How does a binder hold a greasy patch with charges around its rim? This site on ThiS, a sulfur carrier protein from Shewanella, sets hydrophobic helix and strand residues beside charged side chains that are costly to bury without a partner.

Target: MPQIDSHSQITLQLNGVEQIVRANLNLAELLILCDLPTQSVAIVVNDSVVPRSRWMHAVCQADDNITVFSAVAGG

Starting nanobody: EVQLVESGGGLVQAGGSLRLFCAASGFTFSDYYFAWLRQAPGKRREWVAYINKSGRALYADSVRDRFTISRDNAKNTVSLQMNSLKPEDTAIYFCAAVSKPPLYLLVSDDDFDHWGQGTQVTVSS

In silico complex, binder last:
């Protein structure tokens, strides 16, 4: 069912917190939205590491469990 | 006092170009994320373009490859270059600002702390 006058949205888990985000957002776009550098993070979706080369093609899905974490001294 | 003031709107023929500007004051510009949104008559407001503090941008599918958002931290301005304009781009265009990544709320007007008054863009066939 199209929502012509607004973007569709989905609910997912990001770093253990439930979030509402735009549908059709890929992981590379998620990093831009969060203002995170691409060189210092790793991304796990539903317990599977998603390689950096696939981030542009990995679309966030409703109820995904996404962990974004620093590859260098976290936090 | 925080202000966002849009300018550059007007009437343009289909296929033409227009550049919108948003002048910001009253806050530390470089600490903010910016977006352009638009509202066509009878429609809900929709997100068009977003730019993070690092200058990386996201675009709605309907404007990808035609519009470019940019920011000038020295001049405290955000701009939207609009090329290859179509009648369906006709809308009031709003500049909006938020101090936290809009991770949670990008799909809602509540994502943004500050809004401009809007500038009308009309694209004739």
């Amino acid at each position: 069912m199209p929502q012509i006058d607004s973007h569709s949205q989905i609910t997912l888990q990001l770093n253990g917190v439930e979030q509402i985000v735009r549908a059709n957002l890929n992981l590379a776009e998620l990093l831009i939205l969060c203002d995170l550098p691409t060189q210092s993070v790793a991304i796990v979706v539903n317990d599977s590491v998603v390689p950096r080369s696939r981030w542009m093609h990995a679309v966030c899905q409703a109820d995904d469990n996404i962990t974004v974490f620093s590859a260098v001294a976290g936090g | 006092e925080v202000q966002l003031v849009e300018s550059g709107g007007g009437l343009v023929q289909a296929g033409g170009s227009l550049r919108l500007f948003c002048a910001a004051s009253g806050f530390t510009f470089s600490d903010y994320y910016f977006a352009w949104l638009r509202q066509a008559p009878g429609k809900r407001r929709e997100w068009v373009a977003y730019i993070n503090k690092s200058g990386r941008a996201l675009y709605a599918d309907s404007v990808r490859d035609r519009f470019t958002i940019s920011r000038d931290n020295a001049k405290n301005t955000v701009s939207l270059q609009m090329n290859s304009l179509k009648p369906e781009d006709t809308a009031i265009y709003f500049c909006a600002a938020v101090s936290k990544p809009p991770l949670y709320l990008l799909v809602s007007d509540d994502d943004f702390d500050h809004w401009g008054q809007g500038t009308q863009v009309t694209v004739s066939s």

Nothing here is measured: all structures and binding outcomes are computed. Numbering runs sequentially along each chain, without an antibody scheme. Mutations are always in the binder, whose binding loops are CDR1, CDR2 and CDR3.

## Positions 50, 58 and 103

This variant has proline in place of Tyr50, isoleucine in place of Leu58 and serine in place of Leu103. Tyr50 and Leu58 rest on target Ile32 and Leu33, while Leu103 grazes the site. Does it outperform the start?

Prediction: No, it underperforms badly. No reliable complex emerges, perhaps because proline distorts the backbone and removes an aromatic ring.

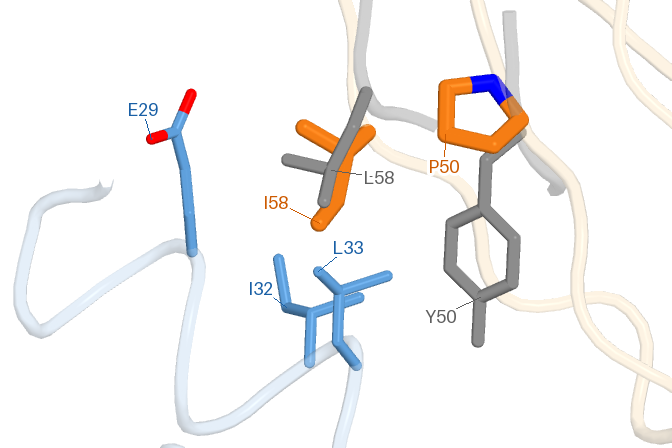
Proline at 50 and isoleucine at 58 near target Glu29, Ile32 and Leu33, with old side chains gray, new ones orange and the target blue. These views use one predicted model apiece and draw its polar contacts as dashes; the text follows the consensus of the predictions, so the two can differ.

## Positions 33 and 104

Binder Tyr33 leans on target Asp35, and Tyr104 brushes target Ile20. What is the verdict on arginine in place of Tyr33 with leucine in place of Tyr104?

Prediction: Favorable; modelled binding rises, and both mutations are kept. In a shifted pose, Arg33 forms a salt bridge with Asp35, and Leu104 settles against target Ile20 and Val21. Charge pairing and closer packing may both help.

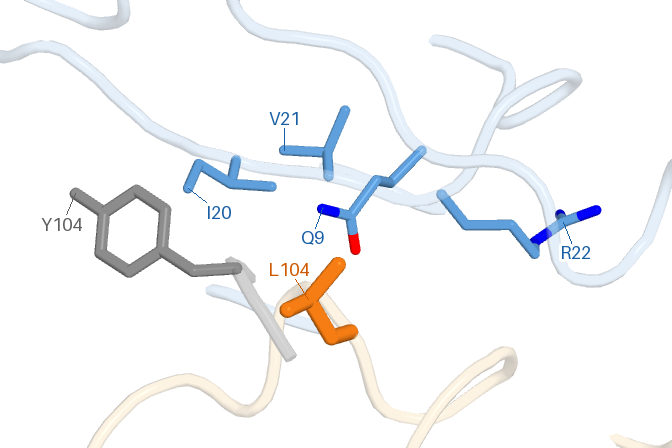
Leucine at 104 near target Ile20 and Val21, with the old binder overlaid on the new pose.

## Positions 57, 104 and 107

Next come threonine in place of Ala57, tyrosine in place of Leu104 and threonine in place of Val107. Ala57 skims target Ile32, Leu104 covers target Ile20 and Val21, and Val107 meets target His7 and Arg22. True or false: this beats the best design so far?

Prediction: False, it falls behind. The pose moves, Tyr104 hardly reaches Ile20, and binder Lys53 leaves target Asp35. Leucine may fit this strand better.

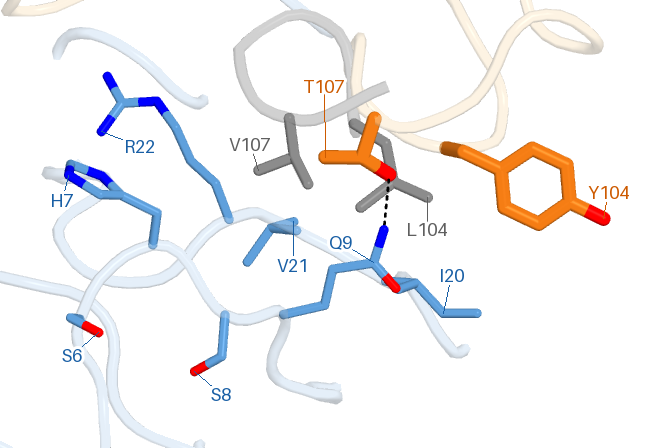
Tyrosine at 104 and threonine at 107 near target Ile20, Val21 and Arg22.

## Positions 56, 57 and 98

Take glutamine in place of Arg56, threonine in place of Ala57 and alanine in place of Val98. Arg56 touches target Ile32 and hydrogen-bonds to target Thr38, Ala57 skims Ile32, and Val98 has no lasting contact. True or false: these favor binding?

Prediction: True, and all three carry forward. Gln56 keeps the Ile32 contact and the hydrogen bond, so the contacts leave the gain unexplained.

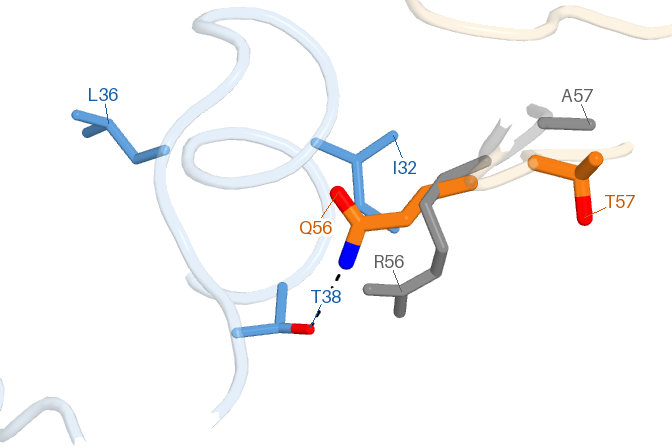
Glutamine at 56 and threonine at 57 near target Ile32 and Thr38.

## Positions 105, 107 and 111

Here we have glycine in place of Leu105, serine in place of Val107 and valine in place of Asp111. Leu105 makes a backbone hydrogen bond to target Arg22; the others touch little or nothing. Does this outperform the best design so far?

Prediction: Yes, and all three stay. The new residues hardly meet ThiS, but binder Leu103 gains target Cys34 and Leu104 gains target Gln9. Possibly a more flexible loop seats those leucines better.

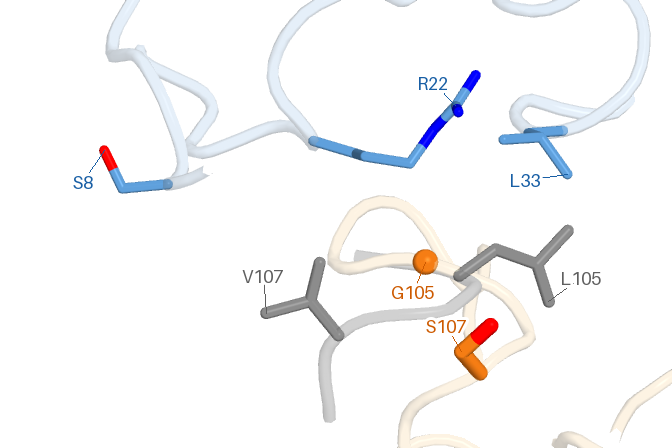
Glycine at 105 and serine at 107 with target Ser8, Arg22 and Leu33.

## Positions 52 and 53

Binder Asn52 hydrogen-bonds to the backbone of target Ile32, and the backbone of Lys53 bonds to target Asp35. How would you rate tyrosine in place of Asn52 with asparagine in place of Lys53?

Prediction: Strongly unfavorable, with no dependable docking. Tyrosine may be too bulky for asparagine's spot.

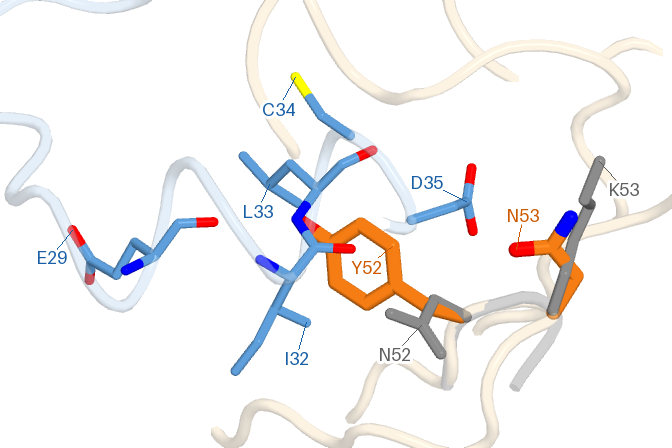
Tyrosine at 52 and asparagine at 53, overlaid on the earlier pose near target Ile32 and Asp35.

## Positions 31 and 33

Binder Asp31 has no steady partner, while Arg33 pairs with target Asp35. True or false: asparagine in place of Asp31 with tyrosine in place of Arg33 beats the best design so far?

Prediction: False, it does worse. Tyr33 rests on Asp35, and new CDR2 hydrogen bonds apparently fail to repay the lost salt bridge.

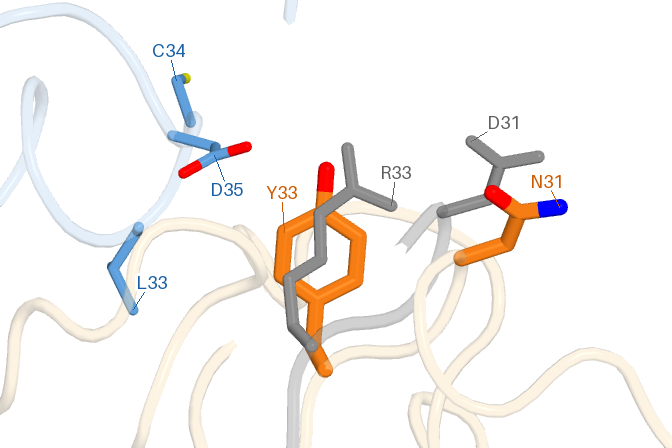
Asparagine at 31 and tyrosine at 33 with target Leu33, Cys34 and Asp35.

## Positions 33 and 107

Arg33 bridges to target Asp35, and binder Ser107 holds nothing steadily. True or false: tyrosine in place of Arg33 with valine in place of Ser107 favors binding?

Prediction: False; expected binding drops sharply. Val107 reaches target Arg22, but the salt bridge and binder Lys53's hold on Asp35 disappear, which probably matters more.

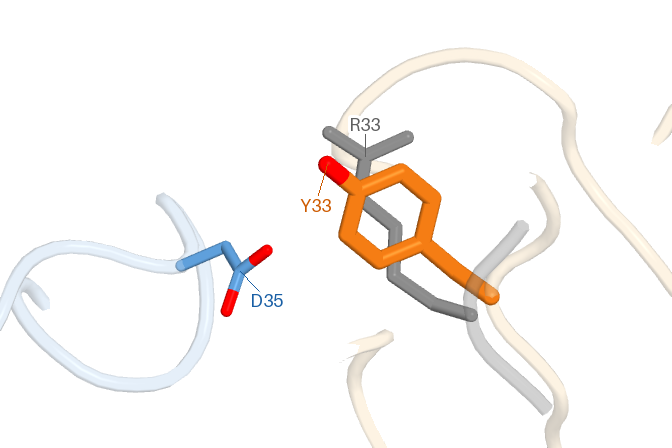
Tyrosine at 33 beside target Asp35.

## Positions 33 and 57

Now consider phenylalanine in place of Arg33, the partner of target Asp35, and alanine in place of Thr57, which grazes target Ile32. Does this outperform the best design so far?

Prediction: No, it trails by far. Phe33 lies against Asp35 with neither charge nor hydrogen bond to offer, again suggesting that the carboxylate prefers a cation.

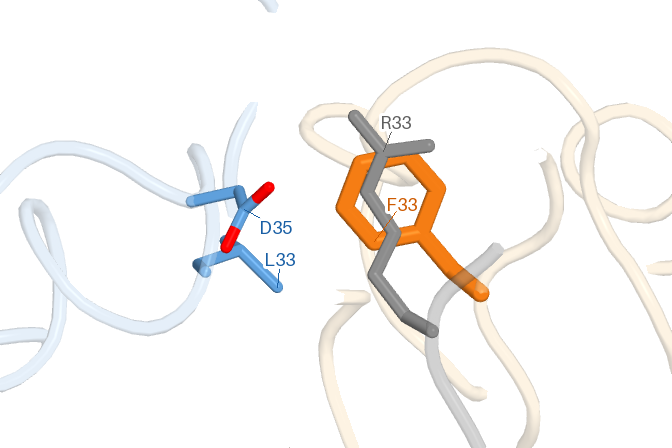
Phenylalanine at 33 near target Leu33 and Asp35.

## Returning to 50, 58 and 103

Tyr50 and Leu58 cover target Ile32 and Leu33, while Leu103 sits among target Gln19, Val21 and Cys34. What is the verdict on phenylalanine in place of both Tyr50 and Leu58, with valine in place of Leu103?

Prediction: Very unfavorable. Phe50 keeps its contacts, but Phe58 trades the hydrophobic pair for target Glu29, and the shorter Val103 loses Gln19 and Cys34. Either loss could be responsible.

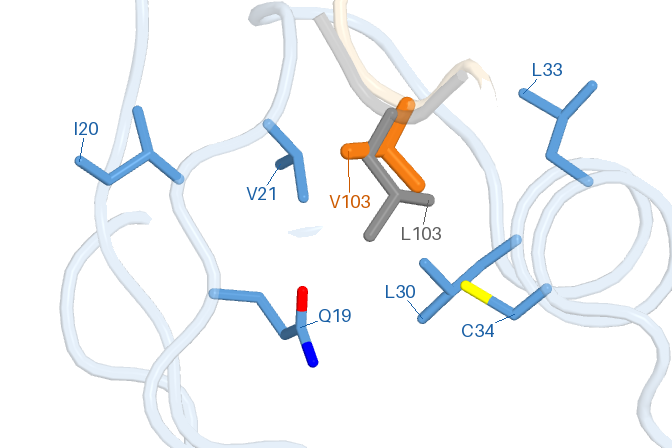
Valine at 103 near target Gln19, Val21 and Cys34.

## Positions 103 and 105

Besides packing, Leu103 hydrogen-bonds backbone to backbone with target Arg22, which Gly105 only brushes. True or false: asparagine in place of Leu103 with leucine in place of Gly105 beats the best design so far?

Prediction: False, by a wide margin. The binder repositions, and Asn103 scarcely touches ThiS. Leu105 finds target Gln9, Ile20 and Val21, seemingly too little compensation.

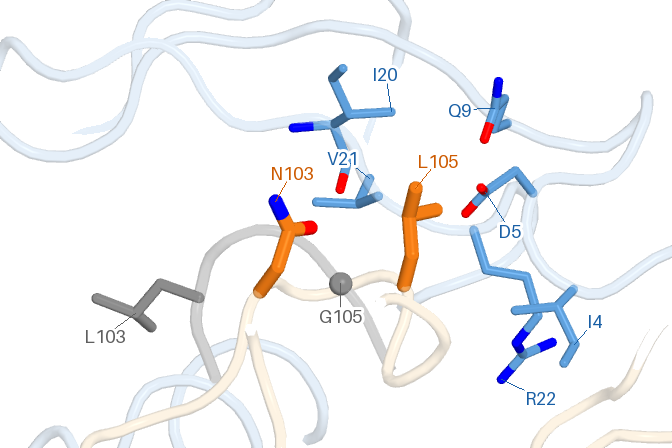
Asparagine at 103 and leucine at 105 near target Gln9, Ile20 and Val21, with the old binder overlaid on the new pose.

## Positions 50, 56 and 58

This variant has leucine in place of Tyr50, serine in place of Gln56 and tyrosine in place of Leu58. All three originals touch target Ile32, and Gln56 bonds to target Thr38. True or false: the mutations favor binding?

Prediction: False; they strongly disfavor it. In an altered pose, Tyr58 bonds to target Glu29, but Leu50 and Ser56 make only glancing contact, probably because they are too short.

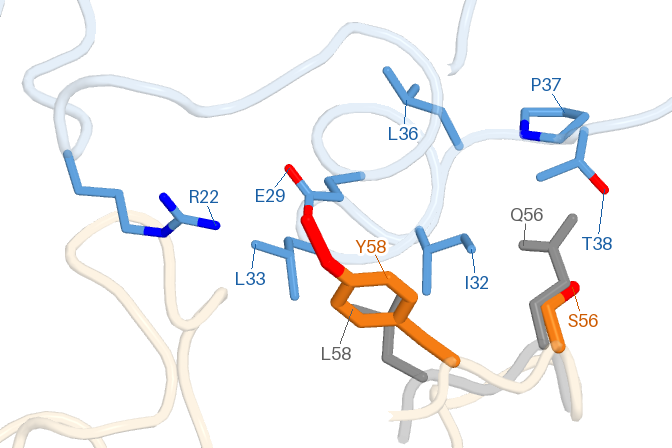
Serine at 56 and tyrosine at 58 near target Glu29, Ile32 and Thr38.

## Positions 56 and 101

Gln56 bonds to target Thr38, and Pro101 rests on target Cys34. Does leucine in place of both Gln56 and Pro101 outperform the best design so far?

Prediction: No, it fares much worse. Both leucines make contact, but Leu56 cannot supply the hydrogen bond, and binder Leu103 loses Cys34, perhaps crowded by Leu101.

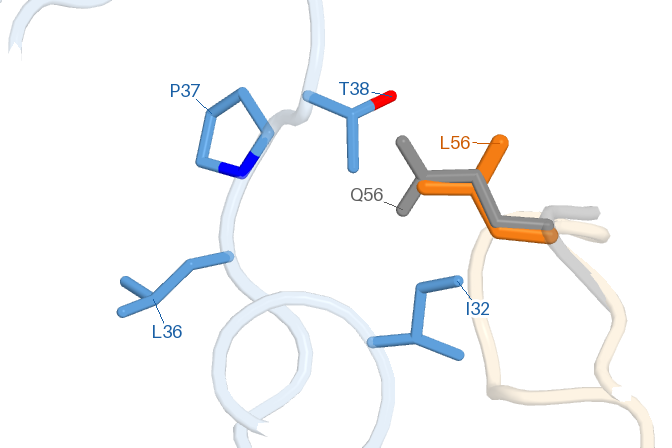
Leucine at 56 near target Ile32 and Thr38.

## Positions 56, 57 and 103

Gln56 and Thr57 lie by target Ile32, and Leu103 against target Val21 and Cys34. How would you rate tyrosine in place of Gln56, leucine in place of Thr57 and tryptophan in place of Leu103?

Prediction: Unfavorable; computed binding plunges. With no trustworthy complex to inspect, overcrowding is only a guess.

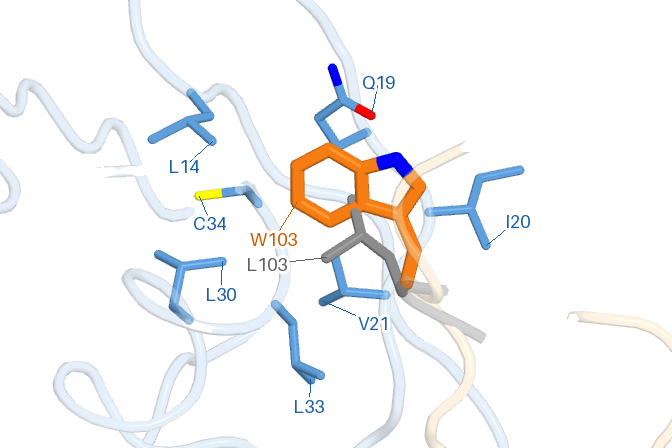
Tryptophan at 103 with target Val21, Leu30 and Cys34.

## Positions 50 and 103

Tyr50 covers target Ile32 and Leu33, and Leu103 meets target Val21 and Cys34. True or false: isoleucine in place of Tyr50 with aspartate in place of Leu103 beats the best design so far?

Prediction: False; it is far worse and finds no convincing placement. A charge facing hydrophobic residues is probably costly, as may be losing the ring.

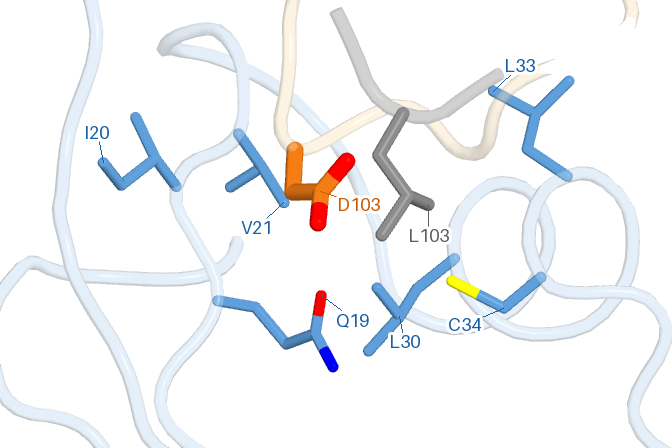
Aspartate at 103 with target Val21, Leu33 and Cys34.

## Positions 104 and 105

Leu104 lies on target Gln9 and Ile20, while Gly105 skims target Arg22. True or false: asparagine in place of Leu104 with leucine in place of Gly105 favors binding?

Prediction: False; modelled binding falls steeply. Asn104 bonds to Gln9 and still touches Ile20, but binder Leu103 loses its backbone bond with Arg22, suggesting a poorly seated loop.

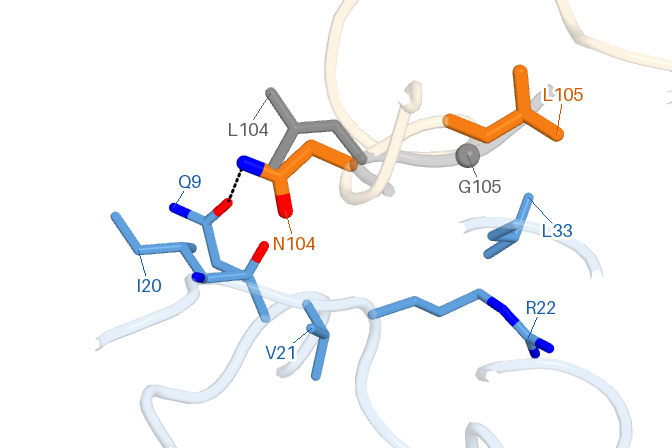
Asparagine at 104 and leucine at 105 near target Gln9, Ile20 and Arg22.

## What ThiS asks of a binder

The best design overall is the fifth variant: EVQLVESGGGLVQAGGSLRLFCAASGFTFSDYRFAWLRQAPGKRREWVAYINKSGQTLYADSVRDRFTISRDNAKNTVSLQMNSLKPEDTAIYFCAAASKPPLLGLSSDDVFDHWGQGTQVTVSS

It carries the mutations to Arg33, Gln56, Thr57, Ala98, Leu104, Gly105, Ser107 and Val111. It is predicted to bind far better than the start, with moderate confidence in the interface.

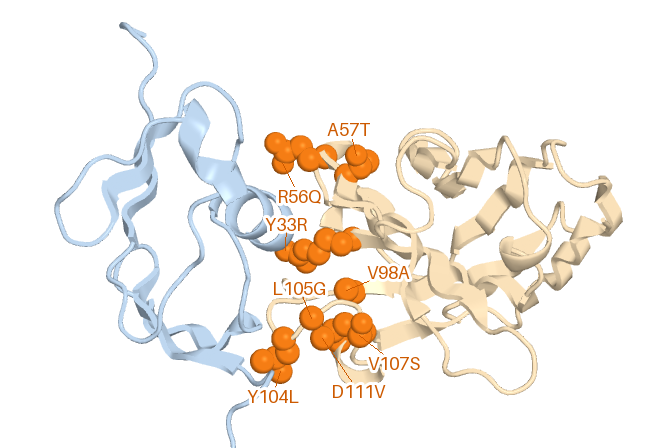
The final complex, with ThiS pale blue, the binder pale orange and mutated side chains as orange spheres.

Mutations always come in groups here, so individual roles are inferred. At the polar rim, the predictions favor arginine at binder position 33 to pair with target Asp35, a compact Asn52 to bond to the target backbone, and a long hydrogen-bonding side chain such as Gln56 to reach target Thr38.

In the hydrophobic center, they favor binder Tyr50 and Leu58 over target Ile32 and Leu33, Leu103 against target Val21 and Cys34, and Leu104 on target Ile20, followed by glycine at 105. They argue against uncharged rings at 33, extra bulk at 52 or 58, aliphatic residues at 50, polar ones at 103 or 104, and resizing Leu103.